# Mutating a nanobody against a Streptomyces helix-two turn-helix protein

The site posed a problem of mixed chemistry: a small patch of leucine, alanine and proline lay beside several acidic side chains, with an arginine among them. A binder had to cover nonpolar surface while accommodating charges of both signs. The target was an integration host factor-like helix-two turn-helix domain-containing protein from an unclassified Streptomyces, possibly just one domain of it.

Target sequence: MAMPVLTPAQRAEARRKAAAVRKERGELMAALKTGSLPLAALLERDDAVVGRIRLRRLVESLPGIGSVRAERLLAKLDISETRRIQGLGPNQRARLLALSPVRNGNRSGSVSLTGVGSR

Starting nanobody (VHH), 125 residues: QVQLQESGGGLVQAGGSLRLSCTTSGFFIFFQAVSWFRQAPGEEREFVGAIRREGGRTDYADSVKGRFTISRDNAKNTFYLQMNSLKTEDTAVYYCAASLKKSARVDDPNGFKYWGQGTQVTVSS

The two are predicted to dock like this:
């Protein structure tokens, strides 16, 4: 199947979209690294911004994880480090979540739960 | 666990105004969609309106268009529902709901994982 030839305007739009995806992905990875976005919440995303992240990149972005520790954790997962997040099955996602140094989804930064109930 | 918290409900006379707040922490800038729903006694939850992160687009149920406005305040990690020209028919428990998914269907309660506990709005004549 032949690739379509893009006009200059189409090429400019494609570059803008790619830059936007890279920016959003970078923000997510930075938030993962600082712990402000738990891994479990990141993995709720169902789009390519998150889905196309490679496993090695994700593990290297976990809080407190440098390249040496990342290599050790990747070996323990027994999943190809080049695997994209969108290609992980439920058991593999569970194993990945078990590596987090902070329990994902269990800490709220949080808001009072004492609502004044109606009724 | 991440939770949303509504506030600002209460009793108001018809024709009056209220502003509801929906606060959250940790996840605010990553929510892709936030919707407000309401539920009167004996009724199903009804879509009120939504705001999407991408583009800031808002959508409203026909019954509230022109009277209600949804906005967000990134500095306060808060979503707002401004309700003007209130009618007795607006009496309900109001819920905010949020999704991290770009594919969220904003008018479907089943499209949302994160919910507040609700705040009562009562409009008297």
């Amino acid at each position: 199947m032949a690739m379509p030839v893009l006009t200059p305007a189409q090429r400019a739009e494609a570059r803008r979209k790619a830059a936007a995806v890279r920016k959003e992905r970078g923000e997510l990875m930075a938030a993962l690294k600082t712990g402000s976005l738990p891994l479990a919440a990141l993995l709720e995303r169902d789009d390519a911004v998150v889905g196309r992240i490679r496993l090695r990149r994700l593990v290297e972005s976990l809080p407190g994880i440098g390249s040496v520790r990342a290599e050790r954790l990747l070996a323990k997962l027994d999943i190809s480090e080049t695997r994209r997040i969108q290609g992980l099955g439920p058991n593999q996602r569970a194993r990945l979540l078990a590596l987090s140094p902070v329990r994902n989804g269990n800490r709220s930064g949080s808001v009072s739960l004492t609502g004044v109930g109606s009724r | 666990q991440v939770q949303l918290q509504e506030s600002g409900g209460g009793l108001v006379q018809a024709g009056g105004s209220l502003r509801l707040s929906c606060t959250t922490s940790g996840f605010f800038i990553f929510f892709q969609a936030v919707s407000w729903f309401r539920q009167a006694p004996g009724e199903e939850r009804e879509f009120v309106g939504a705001i999407r992160r991408e583009g800031g687009r808002t959508d409203y149920a026909d019954s509230v268009k022109g009277r209600f406005t949804i906005s967000r305040d990134n500095a306060k990690n808060t979503f707002y529902l401004q309700m003007n020209s209130l009618k007795t028919e607006d009496t309900a428990v109001y819920y905010c709901a949020a999704s991290l998914k770009k594919s969220a269907r904003v008018d479907d309660p089943n499209g949302f994982k994160y919910w507040g506990q609700g705040t009562q709005v009562t409009v008297s004549s």

Every structure and outcome here came from a model's prediction, not from an experiment. Numbering is sequential along each chain and follows no antibody scheme, and residues are the binder's unless marked as the target's.

At the start, F27 and F30 in CDR1 covered the nonpolar patch, and R53 in CDR2 paired with target E24. CDR3 ran along target A41, E44, D46 and D47. Each mutant was built on the incumbent, the best design so far, and compared with it.

## 1. F30R+L100Y

F30R+L100Y was evaluated and predicted to bind far more weakly than the starting design. F30 had rested against target E27, L28, A31 and L37, and L100 in CDR3 against target A41 and E44. The mutant could not be placed reliably. Charge on a largely nonpolar surface or crowding by tyrosine might have been responsible, but the two were not separated.

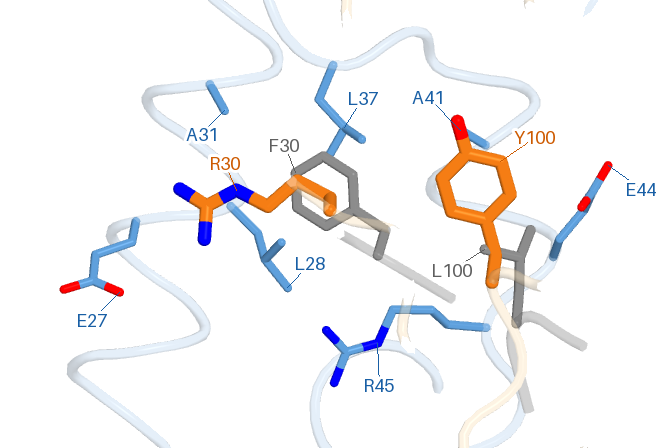
F30R+L100Y near target E27, L28, A31, L37, A41 and E44, with old side chains gray, new ones orange and target residues blue. Here and below, any dashes link polar atoms that lie close in one sampled model; the description keeps to bonds found in a majority of the models.

## 2. F30L+Q32E+K113Q

On this prediction, F30L+Q32E+K113Q would make binding far weaker. No dependable pose emerged. The mutations shrank the side chain at 30, put an acid at a CDR1 position that had grazed target E24 and R45, and removed the CDR3 charge paired with target E44. Any of these could have contributed, and the starting design stayed.

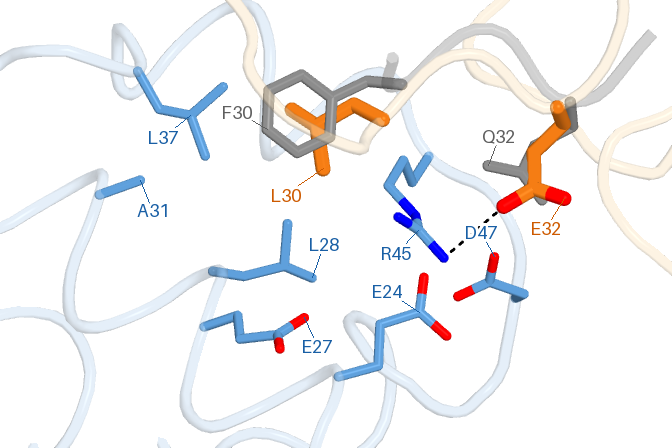
F30L and Q32E with target E24, E27, L28, A31, L37 and R45.

## 3. V34Y+G111D

With V34Y+G111D applied, predicted binding was enhanced. Neither position 34 in CDR1 nor 111 in CDR3 touched the target consistently, before or after. The pose shifted, however, and S103 gained a backbone hydrogen bond to target D46. An indirect effect on loop placement seemed plausible, though neither mutation could be credited alone. This mutant became the incumbent.

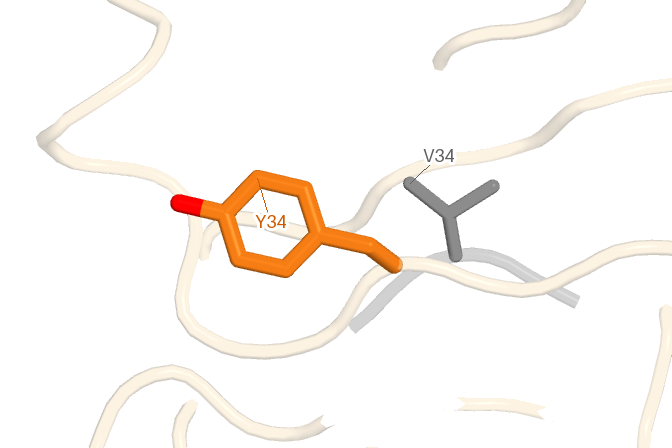
V34Y, with no target residue near enough to be drawn.

## 4. S103T

The S103T variant was predicted to bind about as well as the incumbent. Threonine kept the hydroxyl at this CDR3 position, preserved the side-chain and backbone hydrogen bonds to target D46, and added packing against it. Elsewhere, F30 lost contact with target E27. The extra methyl group appeared tolerated but brought no net gain, so serine stayed.

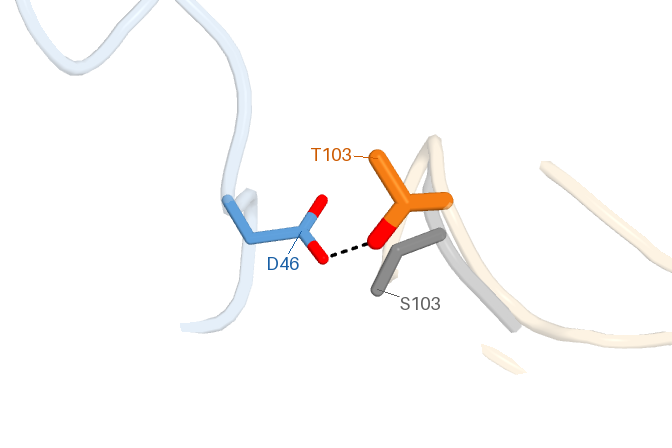
S103T beside target D46.

## 5. S103D

S103D seemed to hurt binding in the prediction. Serine's hydrogen bonds to target D46 disappeared, the new carboxylate sat near that same acid, and the binder shifted. Replacing a hydrogen-bond donor with a repelling charge was the likely cause, and the mutation was dropped.

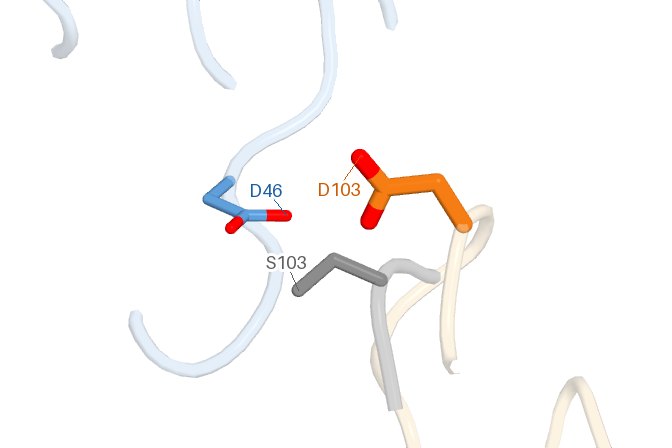
S103D beside target D46.

## 6. L100F+K101R

In this model, L100F+K101R appeared to leave the binder worse at binding the target. F100 still lay against target A41 and E44, while R101 kept lysine's contact with target D46 and added a salt bridge. Elsewhere, F27 traded target A41 for S36, F30 lost target E27, and K113 stopped packing against target E44. Those disturbances may have outweighed the new ion pair. Neither mutation was kept.

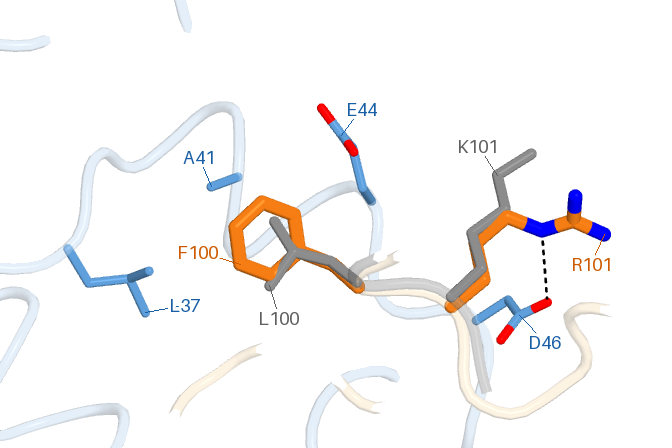
L100F+K101R with target L37, A41, E44 and D46.

## 7. F27R+L100G+K101V

F27R+L100G+K101V was evaluated, and its computed binding fell far below the incumbent's. F27 had covered target L37, P38 and A41, L100 had met target A41 and E44, and K101 had leaned on target D46. The mutant had no trustworthy pose. Losing so much packing surface probably mattered, though the cost could not be divided among the mutations.

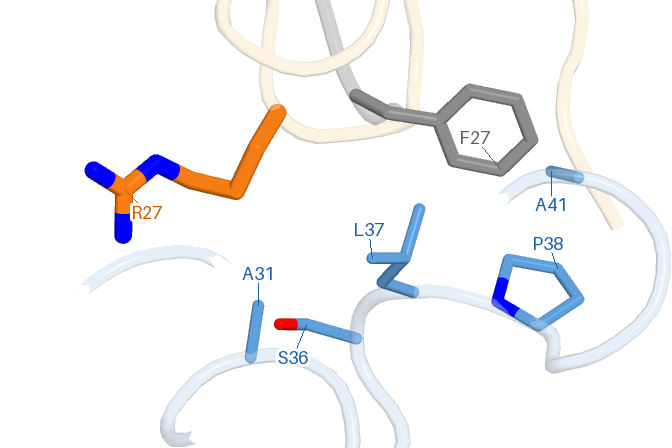
F27R with target A31, S36, L37, P38 and A41.

## 8. K101G+K102N+S103R

On this prediction, K101G+K102N+S103R would weaken binding greatly. The original CDR3 stretch had packed against target D46 and D47, with K102 and S103 hydrogen-bonding to the former. In the shifted pose, the replacements only brushed target E44, D46 and D47. Removing the charge of K102 from near target R45 apparently could not repay the lost grip on the acidic loop.

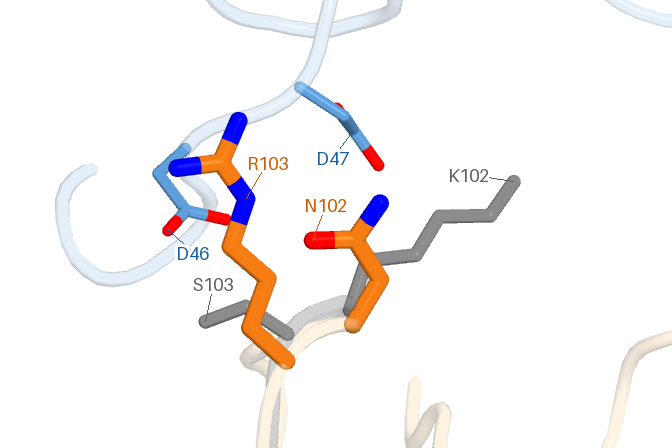
K102N and S103R with target D46 and D47.

## 9. K101S

With K101S applied, modelled binding was reduced. Serine formed a hydrogen bond to target D46 where lysine had packed against it, and S103 lost its backbone hydrogen bond to that residue. Lysine's long side chain may have helped seat the loop in a way a short polar one could not. K101 was retained.

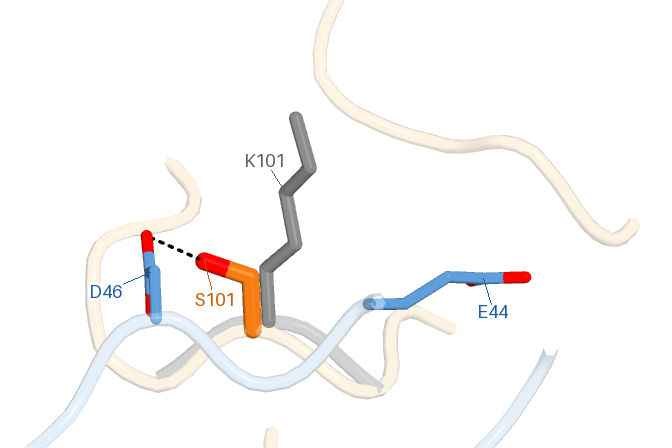
K101S with target E44 and D46.

## 10. L100Q+K101R+S103K

The L100Q+K101R+S103K variant was predicted to bind far worse, and its placement was too uncertain for contacts to be read. It gave up the leucine against target A41 and E44 and the hydroxyl bonded to target D46. Extra positive charge facing acids was seemingly no substitute for fit, and the incumbent stood.

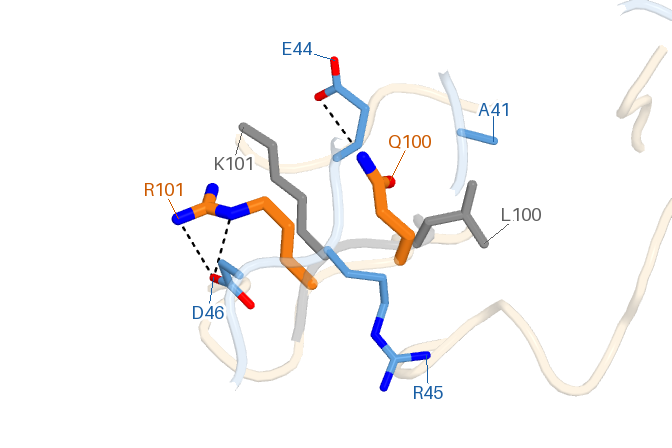
L100Q and K101R with target A41, E44, R45 and D46.

## 11. F28G+I29Q+G55D

F28G+I29Q+G55D seemed to help predicted binding. Positions 28 and 29 in CDR1 and 55 in CDR2 made no lasting target contact in either design. The pose moved, and R53 lost its salt bridge to target E24, so the contacts did not explain the gain. A change in loop shape between F27 and F30 was one possibility. All three mutations passed into the new incumbent.

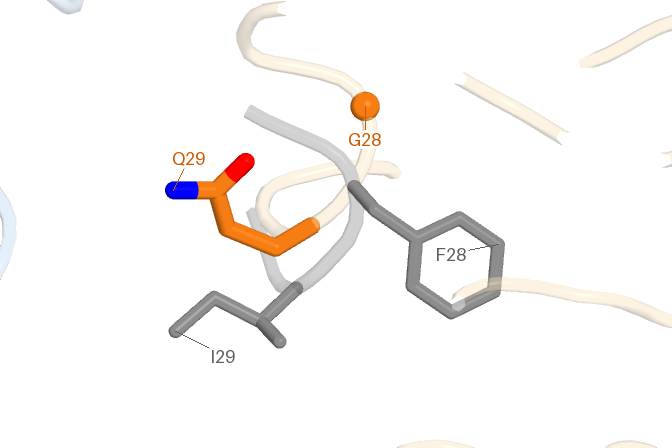
F28G and I29Q, with no target residue close enough to show.

## 12. D111E

In this model, D111E appeared to leave the binder no better or worse at binding. The mutation kept the negative charge and lengthened the CDR3 side chain by a methylene group. Although the pose shifted, neither acid engaged the target steadily, which was consistent with the unchanged outcome. D111 stayed.

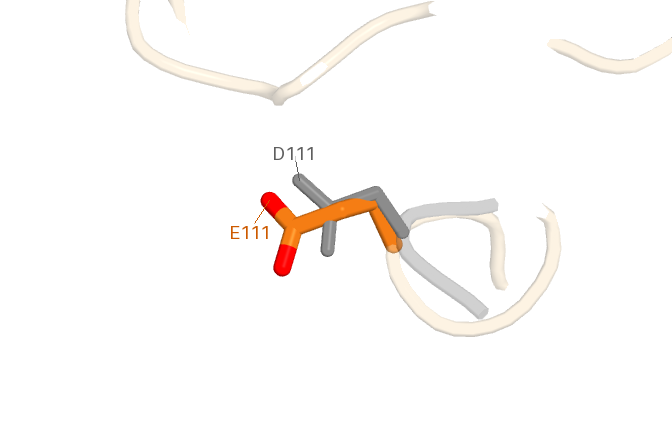
D111E, with no target residue within drawing range.

## 13. F27V+L100W+S103R

F27V+L100W+S103R was evaluated and expected to bind far more weakly than the incumbent. W100 extended leucine's contacts to target L37 and R45, R103 added a salt bridge to target D46, and R53 regained target E24. In the shifted pose, however, V27 reached only target S36 and L37, giving up P38 and A41, while F30 lost target A31 and L37. The new contacts apparently could not replace CDR1's nonpolar packing.

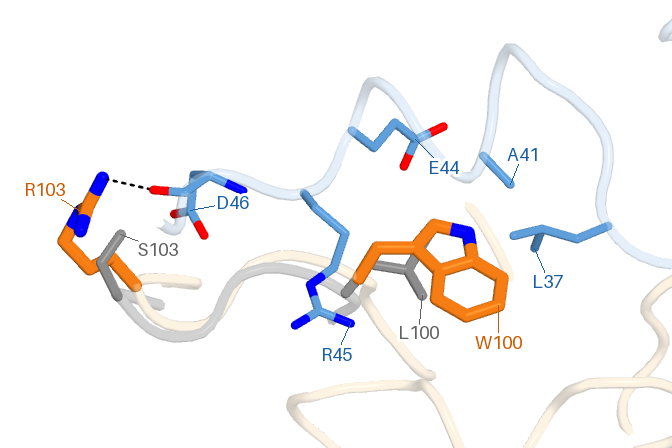
L100W and S103R with target L37, A41, E44, R45 and D46.

## 14. Y114N

On this prediction, Y114N would make little difference to binding. The CDR3 tyrosine had packed against target E44 and hydrogen-bonded to it, whereas asparagine held no regular contact. As the pose adjusted, L100 reached target R45 and K102 moved clear of that like charge. These changes may have offset the loss. The incumbent kept Y114.

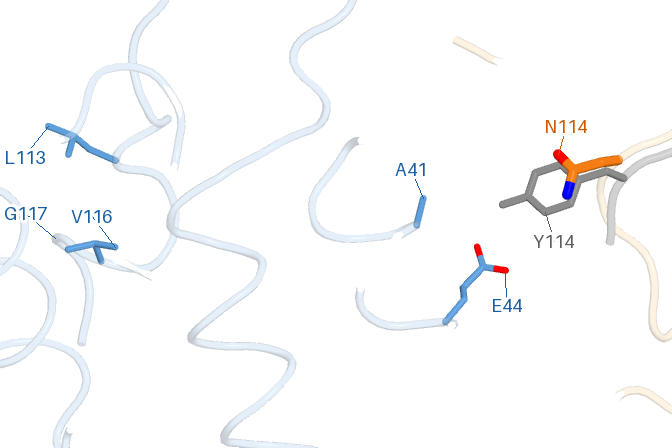
Y114N with target A41, E44, L113, V116 and G117.

## 15. F27H+K113G

With F27H+K113G applied, computed binding was sharply reduced. Histidine still touched target L37, P38 and A41, but glycine lost the packing and salt bridge of K113 with target E44, and the binder moved. A more polar ring on the nonpolar patch, the missing lysine, or both could have been responsible. The pair was discarded.

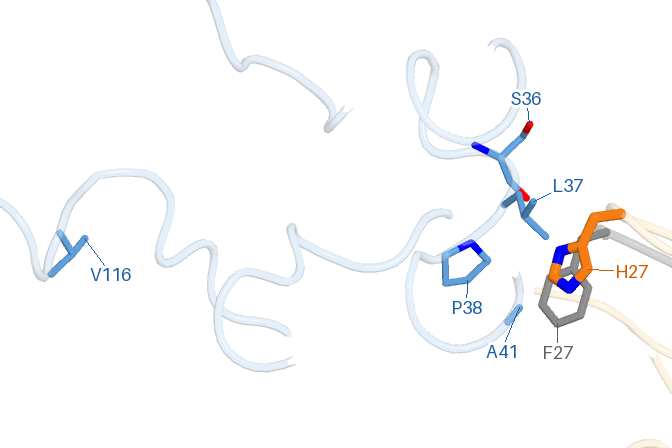
F27H with target S36, L37, P38, A41 and V116.

## 16. F30R

The F30R variant was predicted to bind far worse, and no credible pose was found. Unlike mutant 1, this isolated the mutation, although on a later background. Phenylalanine had fitted against target E27, L28, A31 and L37. Arginine's charged group is costly to remove from water and probably suited that mostly nonpolar surface poorly, even with a glutamate nearby.

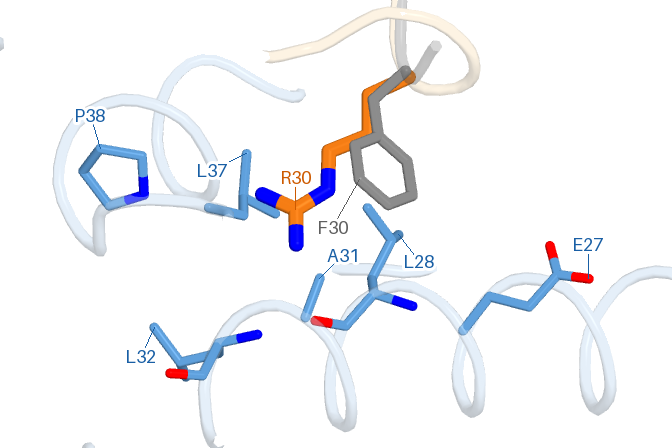
F30R laid onto the earlier design's pose, with target E27, L28, A31, L32, L37 and P38.

## 17. Q32R

Q32R seemed to help binding in the model. Glutamine had rested against target R45. Arginine kept that contact, despite the like charge, and formed a salt bridge with target E24. In the shifted pose, target R45 also gained a hydrogen bond with the backbone of F30 and packing from L100, and no longer had the charge of K102 close by. These gains presumably outweighed the new repulsion, and the mutant became the incumbent.

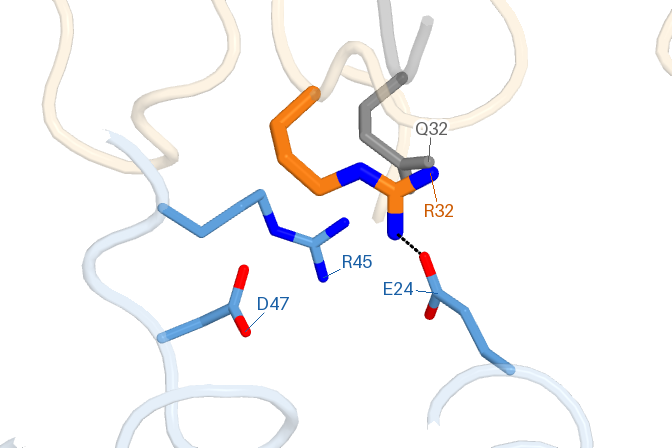
Q32R with target E24, R45 and D47.

## 18. Y114S

In this model, Y114S appeared to leave the binder worse at binding. Serine lost tyrosine's hydrogen bond and packing with target E44, and the pose shifted. Y114N had lost the same contacts without a clear penalty, but its possible compensations around target R45 were already present in this incumbent. The difference could thus have reflected either the background or the side chain. Y114 stayed.

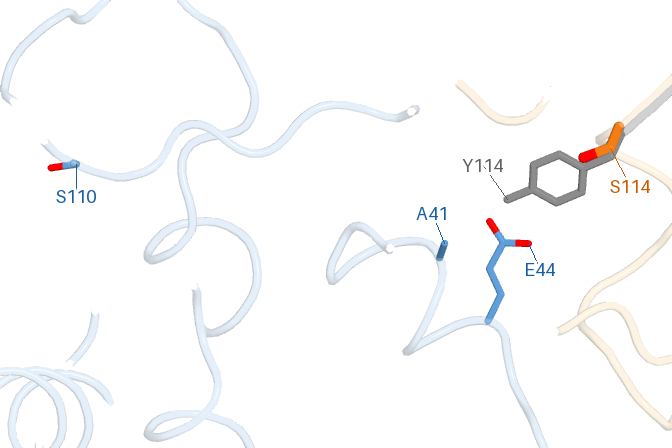
Y114S with target A41, E44 and S110.

## The final design and what the target wants

The best design was mutant 17, carrying F28G+I29Q+Q32R+V34Y+G55D+G111D. It had a confidently modelled interface and was predicted to bind far better than the start.

Final sequence: QVQLQESGGGLVQAGGSLRLSCTTSGFGQFFRAYSWFRQAPGEEREFVGAIRREDGRTDYADSVKGRFTISRDNAKNTFYLQMNSLKTEDTAVYYCAASLKKSARVDDPNDFKYWGQGTQVTVSS

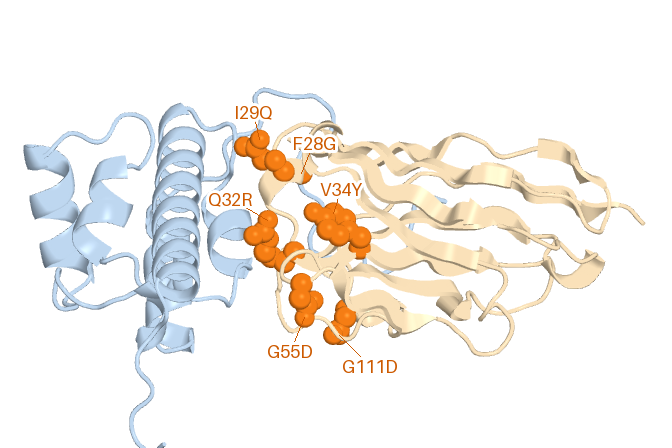
The final complex, with the target pale blue, the binder pale orange and side chains that differ from the start as orange spheres.

The predictions favored phenylalanines at binder positions 27 and 30, covering target L28, A31, L37, P38 and A41, and leucine at 100, against target A41, E44 and R45. Of these, only position 30 was tested alone. Beside that core, they favored arginine at 32, which reached target E24.

Along target D46 and D47, they favored keeping K101 and K102, with a small hydroxyl side chain, serine or threonine, at 103. K113 and Y114 covered target E44, although asparagine could replace the tyrosine in one background. Grouped mutations away from the contact surface also improved predicted binding, perhaps by repositioning the loops.

The predictions disfavored arginine at 30, an acid at 103, serine at 101 or 114, and every tested combination that replaced F27 or L100. Added salt bridges did not rescue mutants that disturbed the nonpolar packing, so the favored route was to add charge pairing while keeping that packing intact.